Q: The target is a bacterial ABM domain-containing protein: MSIWVILKSQVKSEKYDDLMGFLEKNLPRVRSFPGCFGVSVQRSSDDRTMLFQERWLSRSHHESYLESISQNGVMEALAGFLEKPPEILYLEDVDI

The starting antibody Fv, numbered sequentially along each chain, is: VH: DVQLQESGPGLVKPSQSLSLTCSVTGYSRDTLVKDNWIRQFPGNKLEWMGYIDYIGKIGYNPSLKNRVSITRDTSKNQFFLKLNSVTAEDTARYYCTRSWFGFAYWGQGTLVTVSA VL: DIVMTQSQKFMSTSVGDRVSITCKASQNINTRVAWYQQKPGQSPKLLIYSASIRYTGVPDRFTGSGSGTDFTLTINNMKSEDLADYFCQQYYSLPYTFGAGTKLELK

Folding the sequences together gives this model.
């Protein structure tokens, strides 16, 4: 069963534009990673909260992606834009 | 804010097991972090003992020779250290920590003395 | 195990000075180094990660530099509150390991 992955991030003061440039370069990599069905990105009006809503074939596919970006330095680069570690939720659809 | 607090017995007899609990408060949702145990010996030497990460993957310091186990109870927002077959050389201040890149959150530490 | 060597166990300094604390890794660890400050009776406090990235709330007089095997923590405009033990730590591979520490003392 495919799943939703929700990442909620708090962006460092004055880092929003730099983060947008980083994401423009890196989101295609996520979207093409095995098992990724899509990523949409939302922001709060003050540019301090950024939400990533992702659809994945399985939790293990997303965990493989996280391992990949931990090894190649992308995760560390992302951390430089954030106040603290992102919140993460693994969610299933509810049939209602 | 995230806060970590160690608890457990401060005195343990040789050959017995040391058991500690880390209680995490201040943030109720899962985050992309590792929960670690680190100890500091007399003389200030720091030793990383192991972690359990947000998906339940475990890593241990091989110097502990399989004496260590780390577990968690996500419903209580706690994680645990068990160290078997302790000796006087295991006397140290034990910290629980939370890391992403670097150990950003530390408990106050609890002194554990191993003595007859 | 990767050995992190802080060759200076003690350093004497004065308020206002620029102080550099060094750390050498026994192998190439890219930039996977963190620096910690510890004051007597307190837990370690994260200053720097990824060799050069300041943790949230750390004053900008603290800077980290280096890659590969040689790493430096620099304190510009030393303040009396900066007197502490400083530790480097690698997180390149398990087990994670710390340097033995460098104590800053006031002249």
């Amino acid at each position: 069963m495919s799943i939703w992955v929700i990442l909620k991030s708090q962006v460092k003061s004055e880092k929003y534009d730099d983060l947008m440039g980083f994401l423009e370069k890196n989101l295609p990599r996520v979207r093409s990673f095995p098992g990724c069905f899509g990523v949409s990105v939302q922001r709060s009006s003050d540019d301090r909260t950024m939400l990533f809503q992702e659809r994945w074939l399985s939790r293990s596919h997303h965990e493989s992606y996280l391992e990949s970006i931990s090894q190649n330095g992308v995760m560390e680069a992302l951390a430089g834009f954030l106040e603290k570690p992102p919140e993460i939720l693994y969610l299933e659809d509810v049939d209602i | 804010d995230v806060q970590l607090q160690e608890s457990g017995p401060g005195l343990v007899k040789p050959s017995q097991s040391l058991s500690l609990t880390c209680s995490v408060t201040g943030y109720s949702r899962d985050t992309l972090v590792k929960d670690n145990w680190i100890r500091q010996f007399p003389g200030n030497k720091l030793e990383w003992m192991g972690y359990i990460d947000y998906i339940g993957k475990i890593g241990y310091n091989p110097s502990l020779k399989n004496r260590v186990s780390i577990t968690r109870d996500t419903s209580k927002n706690q994680f645990f250290l068990k160290l078997n077959s302790v000796t006087a050389e295991d006397t140290a201040r034990y910290y629980c920590t939370r890391s992403w890149f670097g150990f950003a959150y530390w408990g106050q530490g609890t002194l554990v003395t191993v003595s007859a | 195990d990767i050995v992190m060597t802080q060759s200076q166990k003690f350093m004497s300094t004065s308020v206002g000075d620029r102080v550099s604390i060094t750390c050498k890794a026994s192998q190439n660890i890219n930039t996977r180094v963190a620096w910690y400050q510890q004051k007597p009776g307190q837990s370690p406090k994260l200053l720097i990660y990824s060799a050069s990235i300041r943790y949230t709330g750390v004053p900008d007089r603290f800077t980290g530099s280096g890659s590969g095997t040689d790493f430096t923590l620099t304190i510009n405009n030393m303040k009396s509150e900066d007197l502490a033990d400083y530790f480097c730590q690698q997180y390149y591979s398990l087990p994670y390991t710390f340097g033995a520490g460098t104590k800053l003392e006031l002249k």

A: All structures and binding effects here are computed predictions, not laboratory measurements.

Q: How would you categorise the first step, heavy-chain Y27F + light-chain R32S + Y91R?

A: Affinity-reducing, by prediction, so the starting design remains the incumbent. Light-chain R32 and Y91 originally hold target E76 through a salt bridge and a hydrogen bond, while heavy-chain Y27 only grazes target E87. The variant has no reliable pose, but disturbing that hold on E76 is a plausible cost.

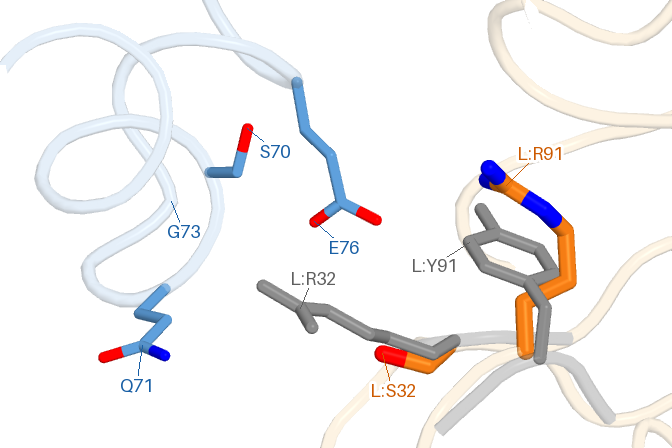
Light-chain R32S + Y91R on the starting pose near target S70 and E76, with old side chains gray, new ones orange and target residues blue. Each close-up shows one of several predicted models, with close polar atoms joined by dashes; the discussion ignores those that don't recur across predictions.

Q: Is heavy-chain I55S + light-chain N30G going to bind worse?

A: No, it is predicted to bind better and becomes the incumbent. Heavy-chain I55 rests against target E63, whereas serine just brushes R59 and E63. Light-chain position 30 makes no stable contact either way, so the contacts leave the gain unexplained.

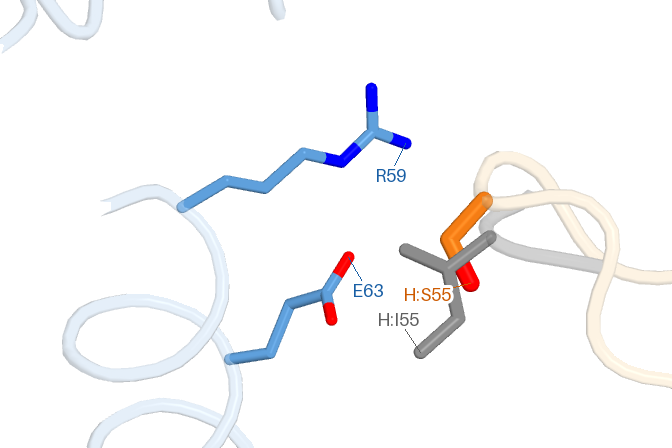
Heavy-chain I55S beside target R59 and E63.

Q: Is binding lost with heavy-chain R29L + Y54F + light-chain S50E?

A: Yes, predicted binding declines sharply, and the incumbent stays. Light-chain S50 hydrogen-bonds to target E76, which a glutamate might repel. Heavy-chain Y54 lies against target L66, I88 and Y90, while heavy-chain R29 has no lasting contact. With three substitutions and no dependable pose, the cause is uncertain.

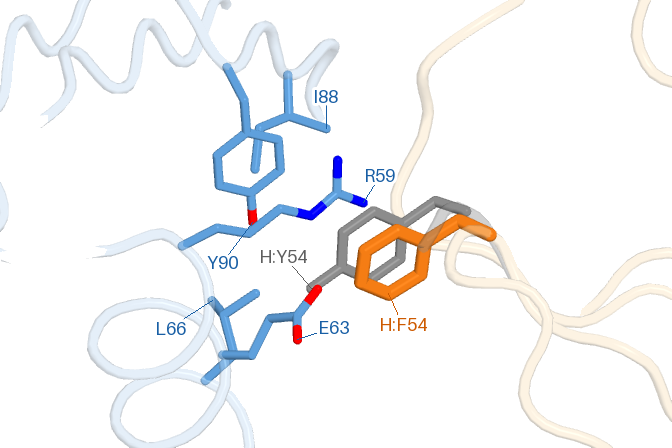
Heavy-chain Y54F among target L66, I88 and Y90.

Q: Does heavy-chain Y54F + F103R + light-chain S50R weaken or strengthen binding?

A: It strengthens modelled binding, and all three carry forward. Heavy-chain R103 hydrogen-bonds to the target backbone at A79 and L82, where phenylalanine had no steady partner. That may outweigh its nearness to the target's positive K12. Heavy-chain F54 keeps target L66 and I88 but loses Y90, and light-chain R50 only skims target E76, without serine's hydrogen bond.

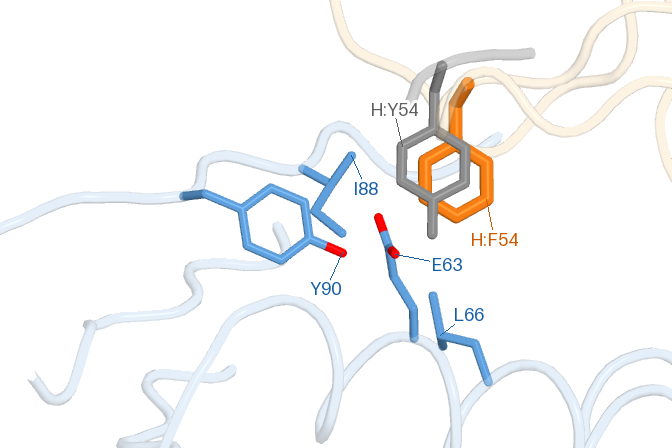
Heavy-chain Y54F with target E63, L66, I88 and Y90.

Q: Which category fits heavy-chain F54M + light-chain Y49G?

A: Strongly affinity-reducing in the prediction, so neither is kept. The step removes one ring lying against target L66 and I88, and another, from the light-chain framework, whose hydroxyl bonds to target K12. Either loss could matter, as the variant cannot be placed confidently.

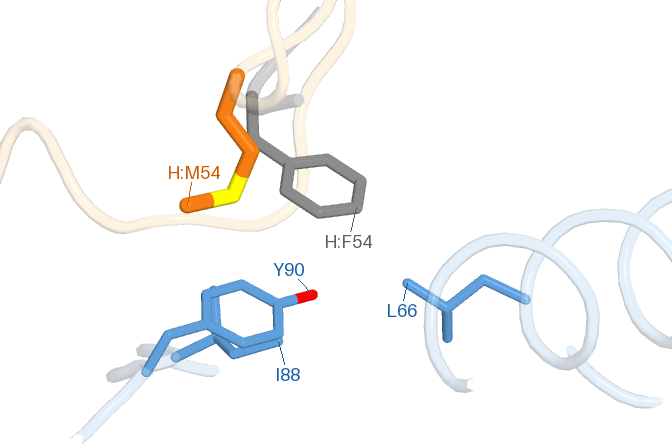
Heavy-chain F54M near target L66, I88 and Y90.

Q: Will heavy-chain L32A + F101Y bind worse?

A: Yes, far worse by prediction, leaving the incumbent unchanged. Heavy-chain L32 nestles against target P86 and I88, and heavy-chain F101 against target M75, E76 and A79. Alanine may leave a gap, or tyrosine's hydroxyl may crowd the helix, though no trustworthy pose settles it.

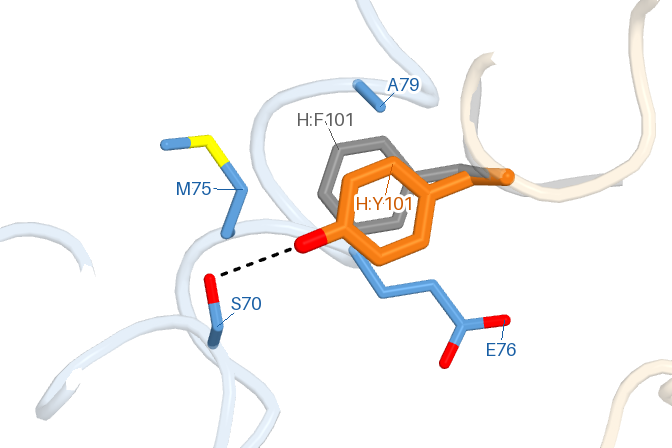
Heavy-chain F101Y beside target M75, E76 and A79.

Q: Is binding lost with heavy-chain F54Y + R103L?

A: Yes, computed binding declines, and both are dropped. Leucine's side chain cannot make arginine's hydrogen bonds to the target backbone at A79 and L82. Tyrosine keeps target L66 but loses I88. This supports the incumbent's pair without separating their contributions.

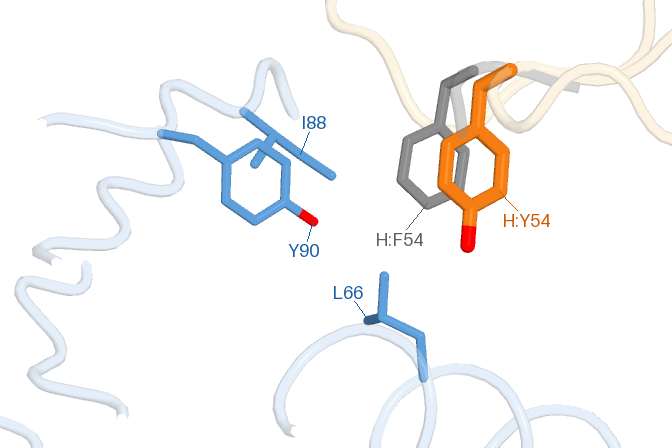
Heavy-chain F54Y near target L66, I88 and Y90.

Q: Does heavy-chain D30E + L32Q weaken or strengthen binding?

A: It weakens predicted binding, so the incumbent holds. Both positions lose their backbone hydrogen bonds, to target I88 and P86 respectively, and heavy-chain R29 takes over the I88 bond. Glutamate now meets target P85, while glutamine meets M75 and P86, a nonpolar patch that probably suits leucine better. Heavy-chain K57 also loses its salt bridge to target E67.

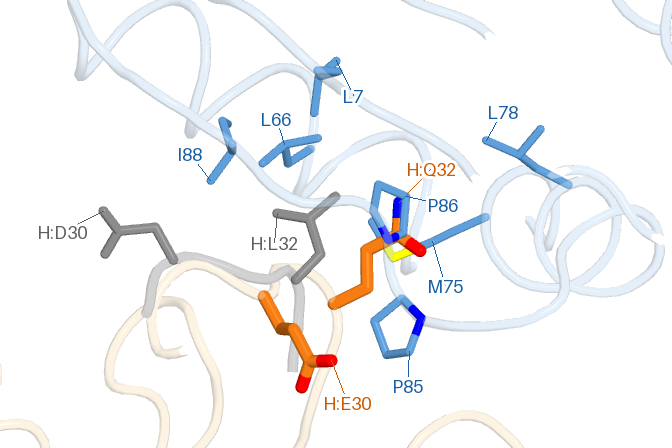
Heavy-chain D30E + L32Q with target M75, P85, P86 and I88.

Q: How would you categorise heavy-chain L32E + S55P?

A: As strongly affinity-reducing in the model, and neither carries forward. No convincing pose emerges. Glutamate would bring a charge to leucine's place against target P86 and I88, while proline could distort the loop where serine grazes target R59 and E63.

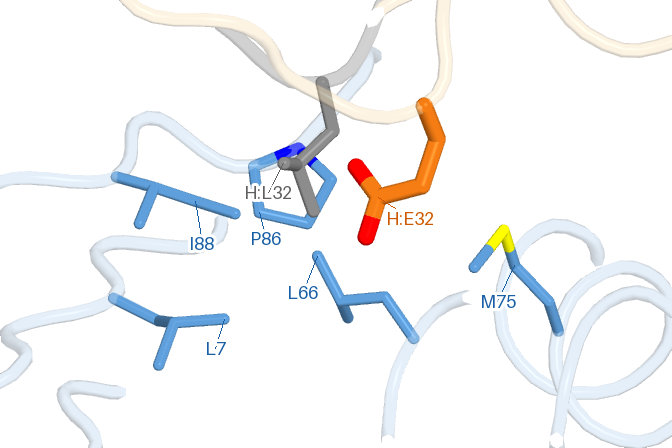
Heavy-chain L32E among target M75, P86 and I88.

Q: Is heavy-chain S55L + W100F going to bind worse?

A: No, better by prediction, making it the incumbent. Leucine reaches further than serine, settling against target E63 and E67. Phenylalanine keeps tryptophan's contacts with target A79, K84 and P85 and adds P86. The first heavy-chain binding loop also shifts, with R29 replacing D30 as the backbone partner of target I88. Neither substitution can take sole credit.

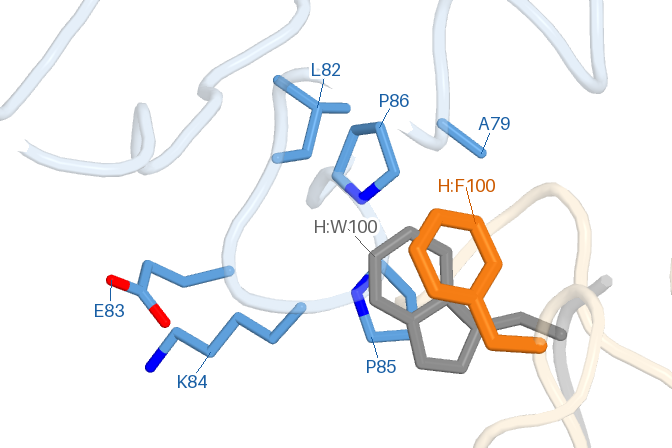
Heavy-chain W100F near target A79, K84, P85 and P86.

Q: Is binding lost with light-chain R50S?

A: No, predicted binding improves, and the reversion is kept. Arginine only brushes target E76, and serine now has no stable contact, so the contacts don't explain the gain. Arginine may simply have been a passenger earlier.

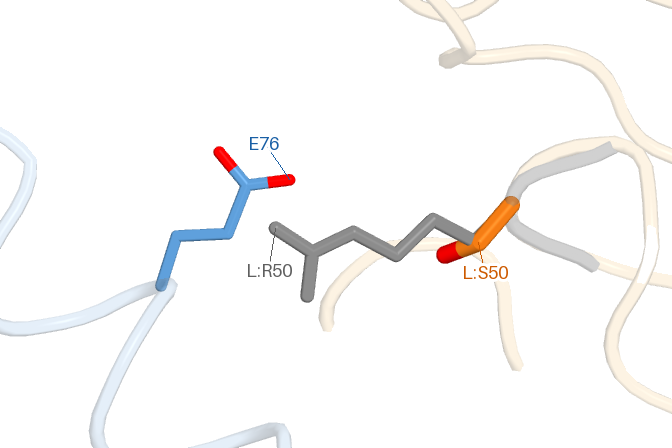
Light-chain R50S beside target E76.

Q: Does heavy-chain Y27H + D30V weaken or strengthen binding?

A: It strengthens computed binding, and both join the incumbent. Valine touches target P85 and P86, where aspartate reached only P85, and a nonpolar side chain plausibly suits those proline rings. Histidine lightly touches target K84 as well as tyrosine's neighbour E87, and may contribute too.

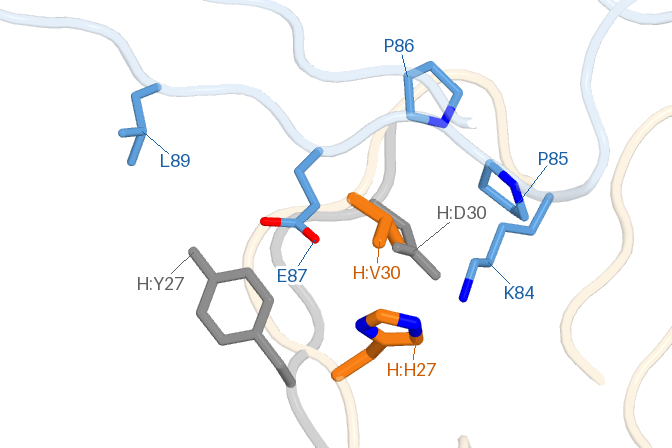
Heavy-chain Y27H + D30V along target K84, P85, P86 and E87.

Q: Which category fits heavy-chain F100I + light-chain R32K?

A: Strongly affinity-reducing, as modelled, so the incumbent stands. Lysine preserves the salt bridge to target E76. Isoleucine keeps target A79 and P85 but loses L82, K84 and P86, making the missing broad ring the likelier cause.

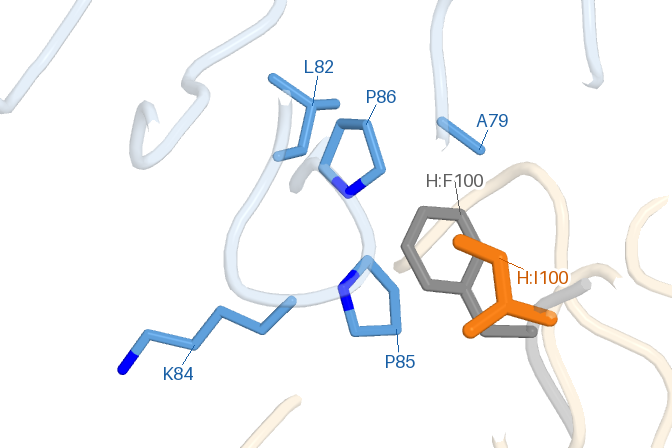
Heavy-chain F100I among target A79, L82, K84, P85 and P86.

Q: Will heavy-chain F54L bind worse?

A: Yes, it is predicted to bind far worse and is discarded. Phenylalanine here presses against target L66 and M75, while leucine finds no steady contact. This lone substitution suggests that the site needs a ring's reach and shape as well as hydrophobicity.

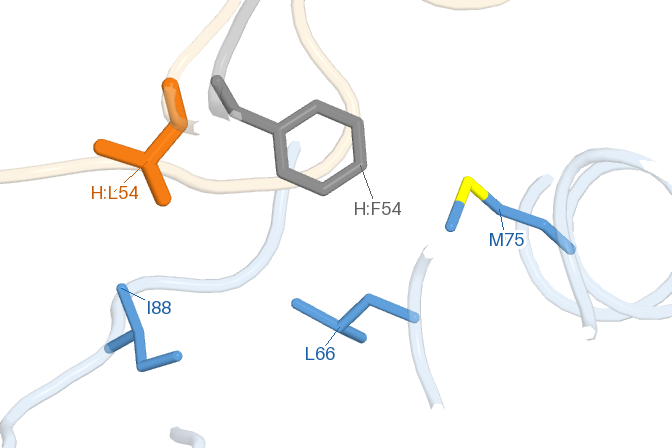
Heavy-chain F54L near target L66, M75 and I88.

Q: Is binding lost with heavy-chain V33H + L55I?

A: Yes, expected binding falls steeply, and neither is adopted. Histidine may be too bulky where valine meets target P85, and isoleucine's earlier branching may fit target E63 and E67 less well than leucine. Without a reliable pose, both remain guesses.

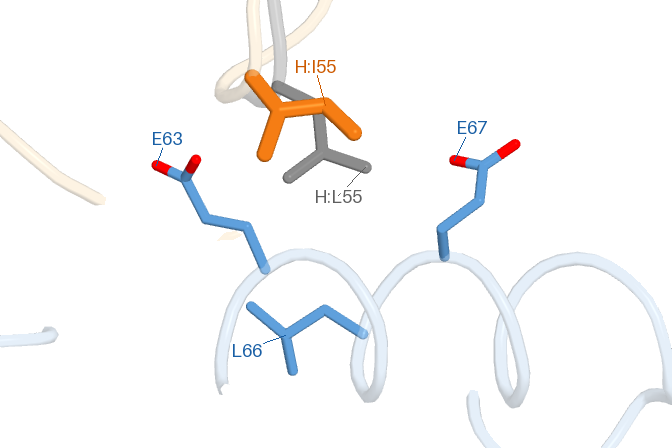
Heavy-chain L55I beside target E63, L66 and E67.

Q: Which design is best overall?

A: The incumbent carrying heavy-chain Y27H + D30V + Y54F + I55L + W100F + F103R + light-chain N30G. It has a confidently modelled interface and is predicted to bind far better than the start: VH: DVQLQESGPGLVKPSQSLSLTCSVTGHSRVTLVKDNWIRQFPGNKLEWMGYIDFLGKIGYNPSLKNRVSITRDTSKNQFFLKLNSVTAEDTARYYCTRSFFGRAYWGQGTLVTVSA VL: DIVMTQSQKFMSTSVGDRVSITCKASQNIGTRVAWYQQKPGQSPKLLIYSASIRYTGVPDRFTGSGSGTDFTLTINNMKSEDLADYFCQQYYSLPYTFGAGTKLELK

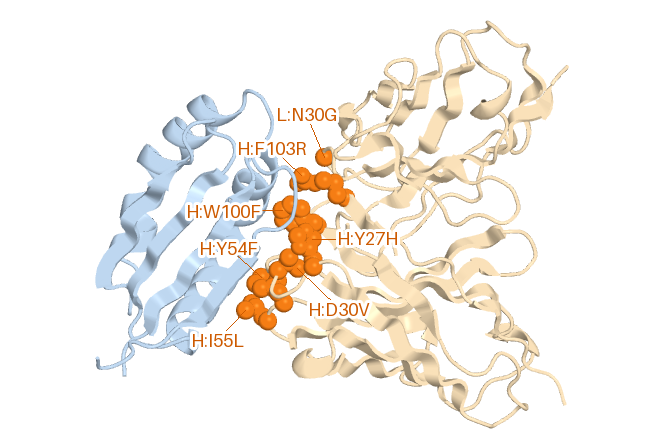
The final complex, with the target pale blue, the binder pale orange and side chains that differ from the start as orange spheres.

Q: What does this target want from a binder?

A: The predictions favor three heavy-chain rings: F54 against target L66 and M75, F100 across target A79, L82 and K84 to P86, and F101 on the helix bearing target M75. They also favor nonpolar heavy-chain V30, L32 and V33 around target P85 and P86, with heavy-chain R29 and T31 pairing backbone to backbone with target I88 and P86.

Around that core, heavy-chain L55 lies on target E63 and E67, heavy-chain R103 bonds to the target backbone, and light-chain Y49 to target K12. Positive heavy-chain K57 and light-chain R32 pair with target E67 and E76.

The predictions argue against leucine at heavy-chain 54 and arginine at light-chain 50. Less certainly, since these substitutions come in combinations, they discourage losing the ring at heavy-chain 100, a small or polar residue at heavy-chain 32, and a negative charge facing target E76.